The target is dTDP-4-dehydrorhamnose 3,5-epimerase from Leptospira kmetyi: MVPGAVKAWKRHRRQTQNLTVPIGRVRFAIWDDREDSPTRGTVYMVELGRPDHYRRLRIPAGLWYGFCCLSPQPALIANCADLPHDPHDAELRPQDDARIPYSW

The starting design is a 74-residue minibinder: MEEIVFSYSGNTINPDDLESDSIDGVDLSIVREVVKETIEEKKKEYGDDFEMVPRLYRDGAFFILNIYVYKLKQ

Predicted starting complex, target first:
Amino acid sequence: MVPGAVKAWKRHRRQTQNLTVPIGRVRFAIWDDREDSPTRGTVYMVELGRPDHYRRLRIPAGLWYGFCCLSPQPALIANCADLPHDPHDAELRPQDDARIPYSW
Amino acid sequence: MEEIVFSYSGNTINPDDLESDSIDGVDLSIVREVVKETIEEKKKEYGDDFEMVPRLYRDGAFFILNIYVYKLKQ
Repeated sequence: MVPGAVKAWKRHRRQTQNLTVPIGRVRFAIWDDREDSPTRGTVYMVELGRPDHYRRLRIPAGLWYGFCCLSPQPALIANCADLPHDPHDAELRPQDDARIPYSW
Repeated sequence: MEEIVFSYSGNTINPDDLESDSIDGVDLSIVREVVKETIEEKKKEYGDDFEMVPRLYRDGAFFILNIYVYKLKQ
């Protein structure tokens, strides 16, 4: 399979993401570059998957995030957003964007 | 980036349209359970004033299930 496969980076202007990983194992990285945030500049990492990391990850609007598959099988990521889909709500940056202090 | 993002509107399916729960050696039967649980949770929160649209797609090593919630009053 494809351990180490990455999808990054995305930010939503208004939506909060509520994510679970019902199949496989996934590492999420979250970067806070919000101008007036007390945690600006921080990268937070969390792994989701069964059995030991079975929980919902909430990513508020305004944060950059990406994820990496850690399992040898394809992972299932489930998301239930708190607002309707809006294609103008999302921003993308390349996986290797030099301004983001995280390497996959 | 364009290669990673299948056209969201063109490459997604409703999970109810799956002809098999096993895709590429992965048992996706849990997708129905996740959708059912989410619908039940949102009924408690919003009552009958919402519509939910589950969309499933594959992106490389990931199966992505997005469950969109639309309020029916607007």

The site centers on the target strand running from A75 to A81, with which the binder's third strand pairs through backbone hydrogen bonds. Binder F62 lies against a largely hydrophobic patch that includes target A5, F67, C69 and I77, while binder F63 covers target P74 and L76. The binder's first helix rests on target P22, I23 and C80, and salt bridges join binder E41 and D59 to target R56 and K7, respectively. All structures and outcomes here are computed predictions, and no binding was measured. Each step mutates the running best, initially the starting design.

Step 1 is F62->N/L65->A, and binding is predicted to deteriorate versus the running best. The small, polar asparagine gives up the ring's packing around target F67 and I77 and instead hydrogen-bonds to the backbone of target A75. Binder A65 keeps the strand pairing but no longer reaches target A78, and the pose shifts. Lost hydrophobic burial is the likely cause, and both mutations are discarded.

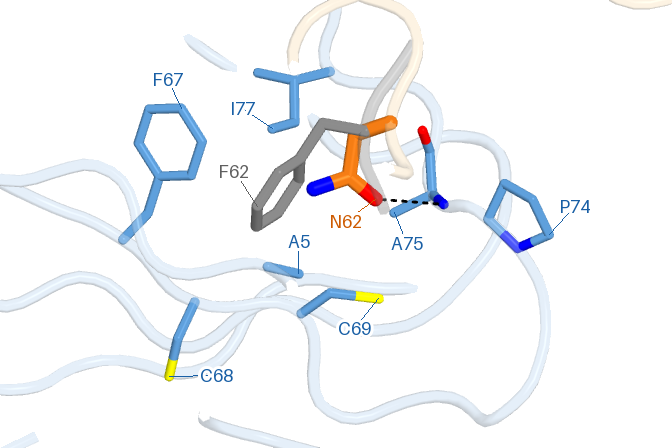
F62->N beside target A5, F67, C69 and I77, with the old side chain in gray, the new one in orange and target residues in blue. These views use one predicted model apiece and draw its polar contacts as dashes; some don't hold up in repeat predictions, and the text doesn't count them.

Step 2 examines F6->S/V69->A, and the predicted result is a gain over the running best. Position 6, in the first strand, has no stable target contact in either form. In the third strand, binder V69 only grazes the target, whereas A69 forms a backbone hydrogen bond with target A81, and binder Y70 gains packing on target L83. The smaller side chain may let the strand end settle closer and extend the pairing. Both mutations are carried forward.

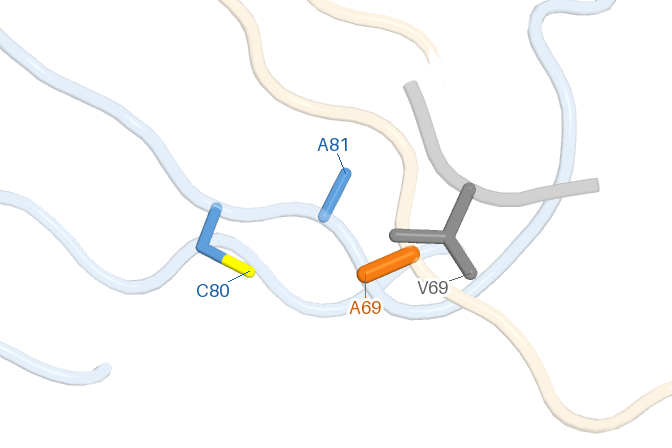
V69->A with target C80 and A81.

In step 3, the predicted affinity of D27->M/R58->L/Y68->L comes out far behind the running best. Leucine at 68 still touches target P84 and H85 but loses the tyrosine's hydrogen bond to H85 and its packing on target A81. Binder L58 lacks the arginine's contact with target P74. The loop methionine gains contacts with target P22, I23 and Y54 as the pose shifts, but these apparently do not offset the losses. The variant is dropped.

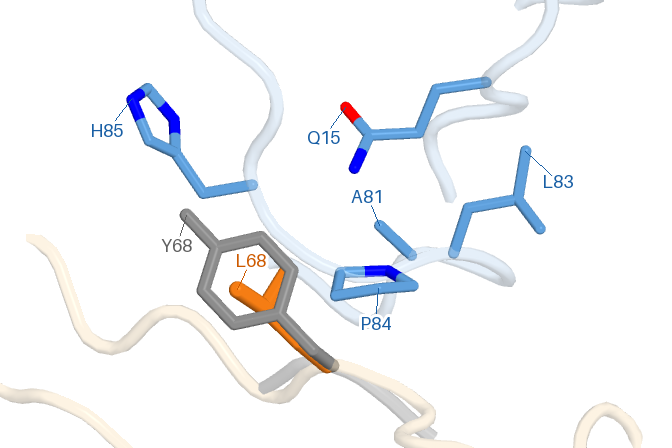
Y68->L with target A81, L83, P84 and H85.

Carrying I30->E/F63->Y/Y70->S in step 4, the modelled complex appears less stable than the running best. Glutamate in the helix abandons the isoleucine's packing on target P22 and I23, and serine is too short to cover target L83 and P84. Tyrosine at 63 preserves the phenylalanine's contacts, so the other two mutations are the likelier causes. None is kept.

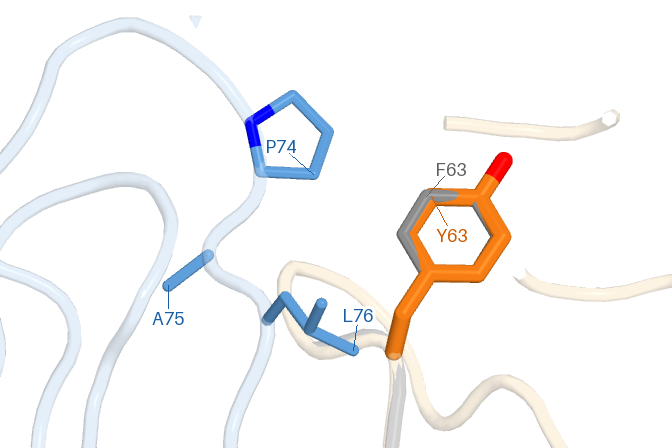
F63->Y with target P74, A75 and L76.

After E19->F/S29->E/I39->F in step 5, predicted binding improves. Neither loop position 19 nor helix positions 29 and 39 touch the target consistently, before or after, and binder V26 and I30 actually lose some packing. The contacts do not explain the gain, which might arise within the binder's own fold. This variant becomes the running best.

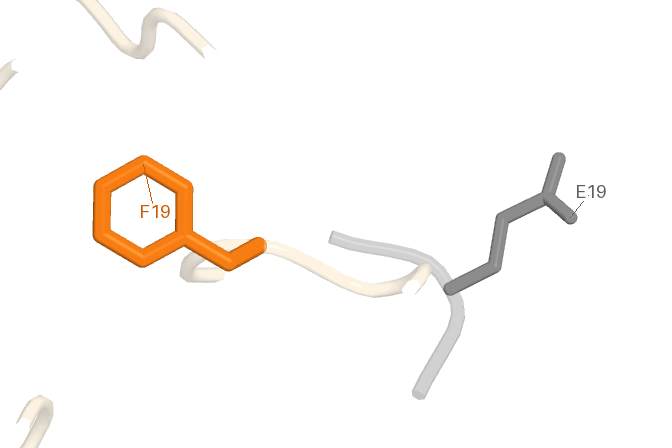
E19->F, with the old binder laid onto the new pose and no target residue close enough to be drawn.

Step 6 is P54->V/R55->H/A61->E, and binding is predicted to improve over the running best. In the loop before the third strand, E61 keeps the backbone hydrogen bond to target A75 and adds packing on target A5. In the second strand, position 54 stays off the target, though valine generally suits a strand better than proline, and H55 gives up the arginine's contact with target H85. Binder N66 also loses its hydrogen bond to target N79. No single mutation can be credited, and all three are retained.

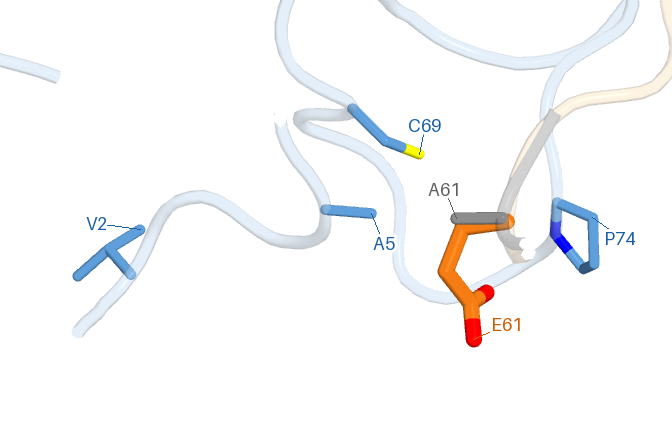
A61->E with target V2, A5, C69 and P74.

Step 7 tests E41->Y/D59->P, and the computed result is a large loss relative to the running best. Tyrosine in the helix cannot replace the salt bridge to target R56. Proline still packs on target K7 but has no charge to pair with it, and may also strain the second strand. These basic target residues appear to favor acidic partners, and the variant is discarded.

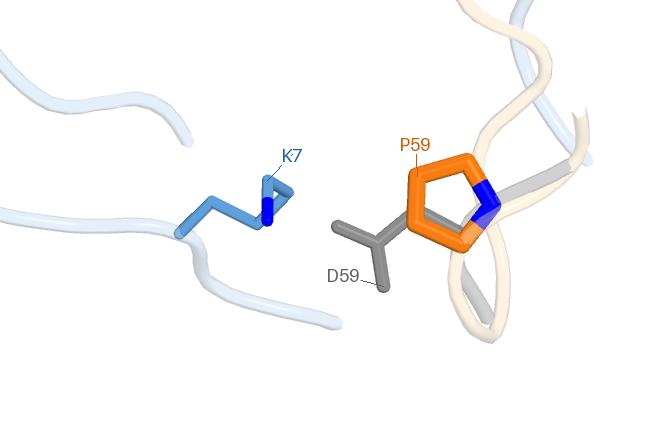
D59->P with target K7.

In step 8, the predicted affinity of S9->N/E61->S comes out about even with the running best. Position 9 remains away from the target. Serine at 61 holds the backbone bond to target A75 but loses the packing on target A5, which suggests that this side-chain contact is dispensable. The running best is unchanged.

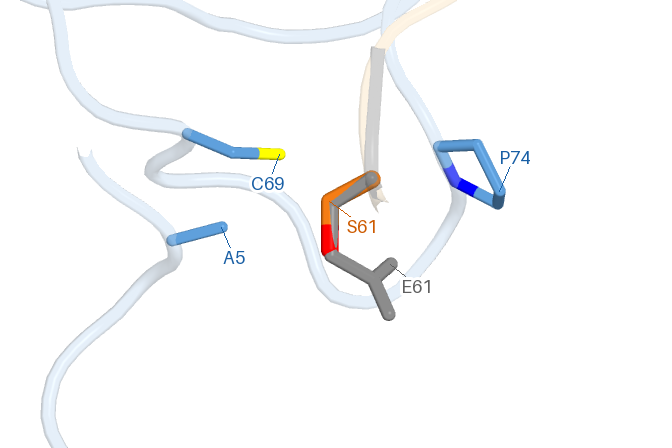
E61->S with target A5, C69 and P74.

With F62->L/I64->V/N66->S in step 9, the modelled complex appears much less stable than the running best. Leucine still reaches target A5, F67 and I77 but loses K7, C68 and C69. Valine only brushes target I77, on which the isoleucine packed, and position 66 remains marginal. Hydrophobic character alone seems insufficient when both neighboring side chains shrink, and the mutations are dropped.

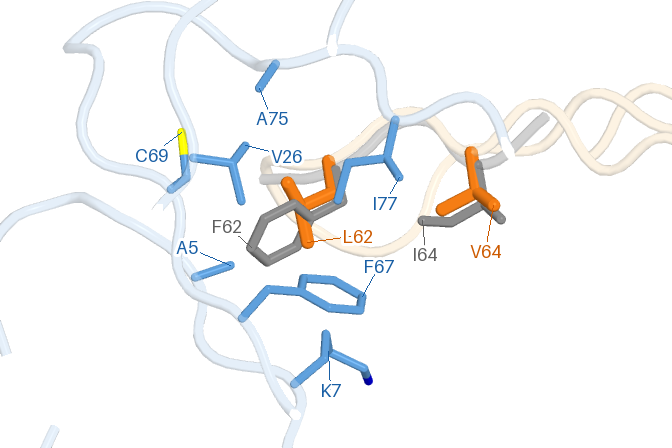
F62->L and I64->V with target A5, K7, F67, C69 and I77.

Following F63->E/Y70->F in step 10, predicted binding deteriorates. Glutamate maintains the strand hydrogen bonds and touches target L76, but it loses target P74 and places a charge against a nonpolar surface. Phenylalanine at 70 packs on target L83 and P84 as the tyrosine did, making position 63 the more probable source of the loss. Neither is kept.

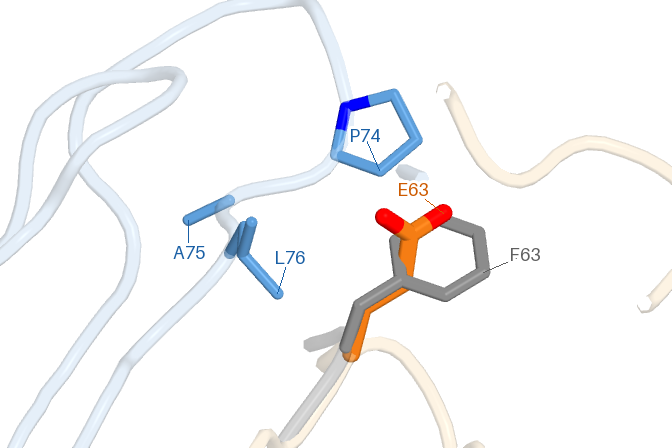
F63->E with target P74, A75 and L76.

Step 11 is F62->L/I64->T/Y70->W, and binding is predicted to deteriorate sharply versus the running best. Leucine now contacts only target M1 and F67, and threonine scarcely meets target I77. Binder D59 loses its salt bridge to target K7, which pairs with binder E2 instead. Tryptophan preserves the contacts at 70, so the damage probably stems from underfilling the patch at 62 and 64, as in step 9. The variant is set aside.

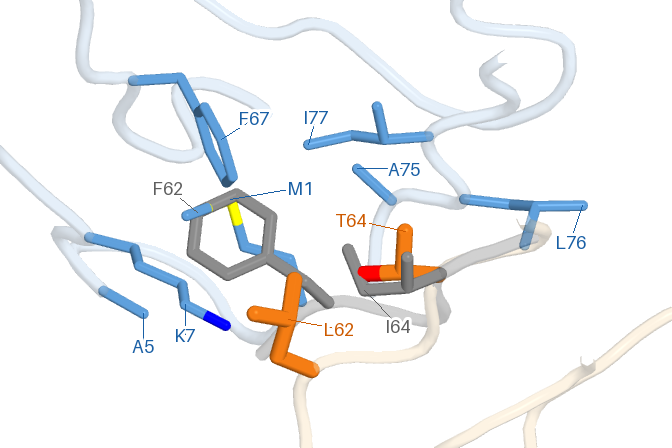
F62->L and I64->T with target M1, A5, K7, F67 and I77.

Step 12 examines N66->H/I67->L/A69->M, and the predicted result is a loss relative to the running best. Histidine gains a hydrogen bond to target N79, methionine adds packing on target C80, and the backbone pairing persists at 67 and 69. The one contact lost is binder Y70 on target L83, which appeared when A69 was introduced. Bulk at 69 may displace the strand end, although the contacts explain the result only weakly. The running best stands.

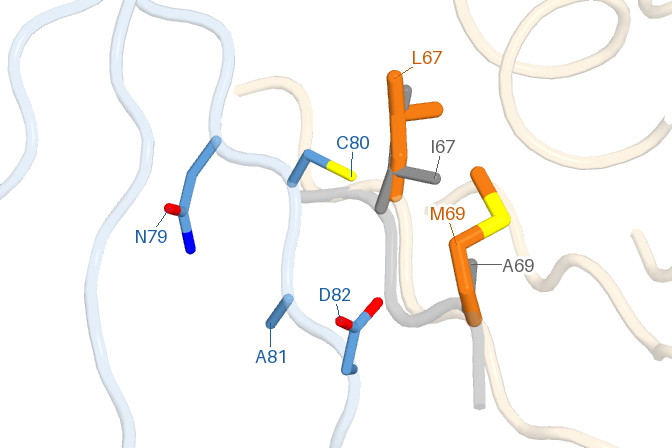
I67->L and A69->M with target N79, C80, A81 and D82.

In step 13, the predicted affinity of V34->T/F62->V/F63->Y comes out behind the running best. Valine at 62 retains only target F67 and I77, and the more polar threonine in the helix loosens the packing on target P22. A salt bridge between binder E33 and target R50 also disappears. Tyrosine at 63 again preserves its contacts, pointing to reduced nonpolar packing at 34 and 62. The variant is not adopted.

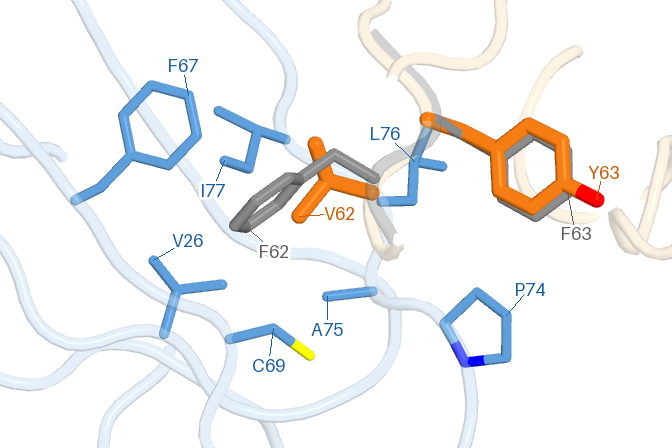
F62->V and F63->Y with target F67, C69, P74, L76 and I77.

Bearing V26->Y/I30->F/E33->M in step 14, the modelled complex appears far less stable than the running best. Both aromatic residues pack on target I23, and some packing is gained elsewhere, but methionine forfeits the salt bridge to target R50. The missing charge pair, or crowding where the loop meets the helix, could account for the decline. All three mutations are discarded.

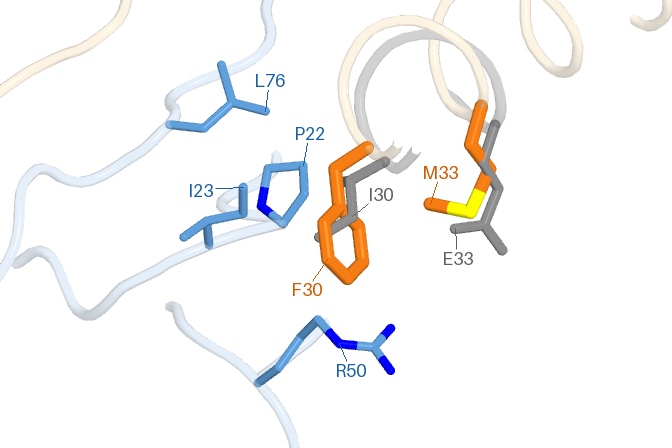
I30->F and E33->M with target P22, I23, R50 and L76.

After E41->Q/E61->Y/F63->D in step 15, predicted binding deteriorates. Neutral glutamine makes only a glancing contact with target R56 in place of the salt bridge, and tyrosine at 61 loses target A5. Aspartate at 63, like glutamate earlier, keeps the backbone pairing but leaves target P74 uncovered. The changes at 41 and 63 are the more plausible causes, given the tolerance at 61 in step 8. None is carried forward.

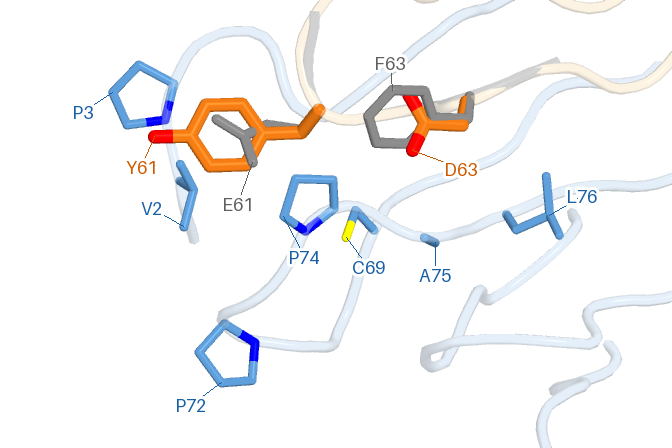
F63->D and E61->Y with target P72, P74, A75 and L76.

Step 16 is E61->M/F63->K/L65->I, and binding is predicted to fall steeply versus the running best. Methionine adds packing on target C69 and Q73, isoleucine adds target L76, and lysine still spans target P74 and L76, while binder I64 loses target I77. The added contacts give no hint of so large a loss. Lysine may be a poor substitute for a ring on this nonpolar surface, or the branched residue at 65 may disturb its neighbor. The variant is dropped.

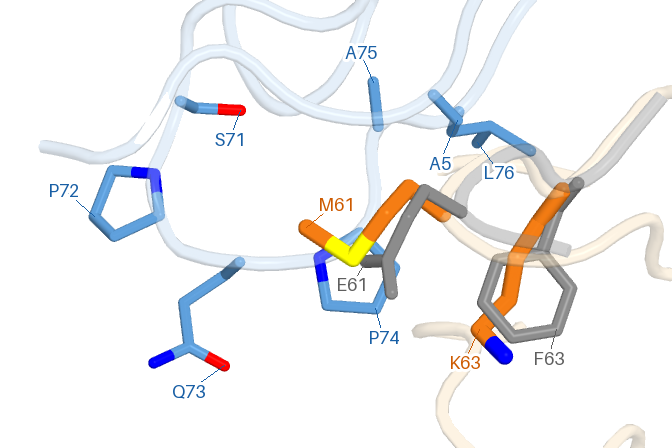
E61->M and F63->K with target A5, Q73, P74, A75 and L76.

Step 17 tests K42->E/F62->M/L65->F, and the computed result is a large loss relative to the running best. The variant cannot be placed on the target with confidence, so its contacts are unknown. Previously, binder K42 only grazed target C80, while F62 filled the hydrophobic patch and L65 lay on target A78. A flexible chain at 62 and a bulky ring at 65 may fit poorly, but this is conjecture. The mutations are not kept.

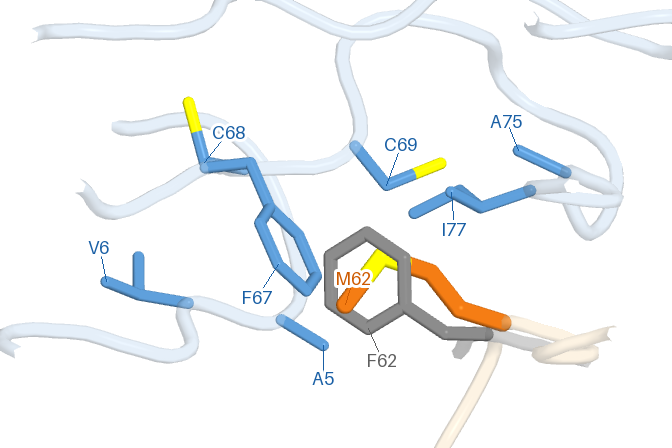
F62->M with target A5, F67, C68, C69 and I77.

The best design overall is that of step 6, which carries F6->S/E19->F/S29->E/I39->F/P54->V/R55->H/A61->E/V69->A. It has a confidently modelled interface and is predicted to bind far better than the starting design.

Its sequence is: MEEIVSSYSGNTINPDDLFSDSIDGVDLEIVREVVKETFEEKKKEYGDDFEMVVHLYRDGEFFILNIYAYKLKQ

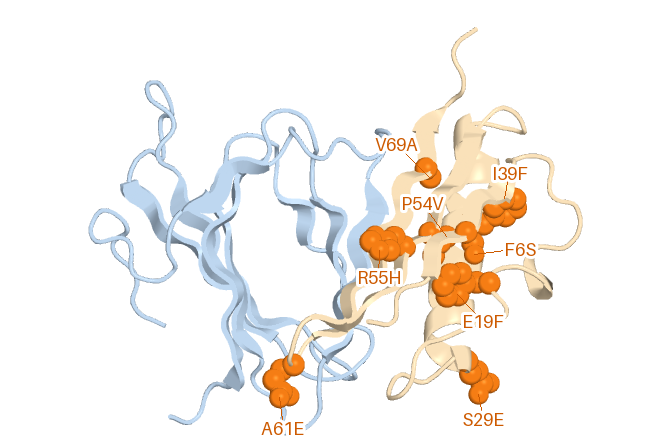
The whole final complex, with the target in pale blue, the binder in pale orange and side chains that differ from the start as orange spheres.

For this target, the predictions favor a binder strand that pairs with target A75 through A81 and presents well-fitted nonpolar side chains. These are phenylalanine at binder 62 for the patch around target F67 and I77, an aromatic ring at 63 over target P74 and L76, isoleucine at 64 and leucine at 65. Toward the strand end, they favor tyrosine at 68 against target H85, a small residue at 69 and an aromatic at 70 on target L83 and P84. Around the strand, the preferred arrangement has aliphatic residues at binder 30 and 34 on target I23 and P22, and acids at binder 33, 41 and 59 facing target R50, R56 and K7. Position 61 appears more tolerant.

Because mutations always came in groups, each preference is an inference. The predictions argue against replacing binder F62, shrinking 64, charging 63, removing the salt bridges, or adding bulk merely to gain contacts.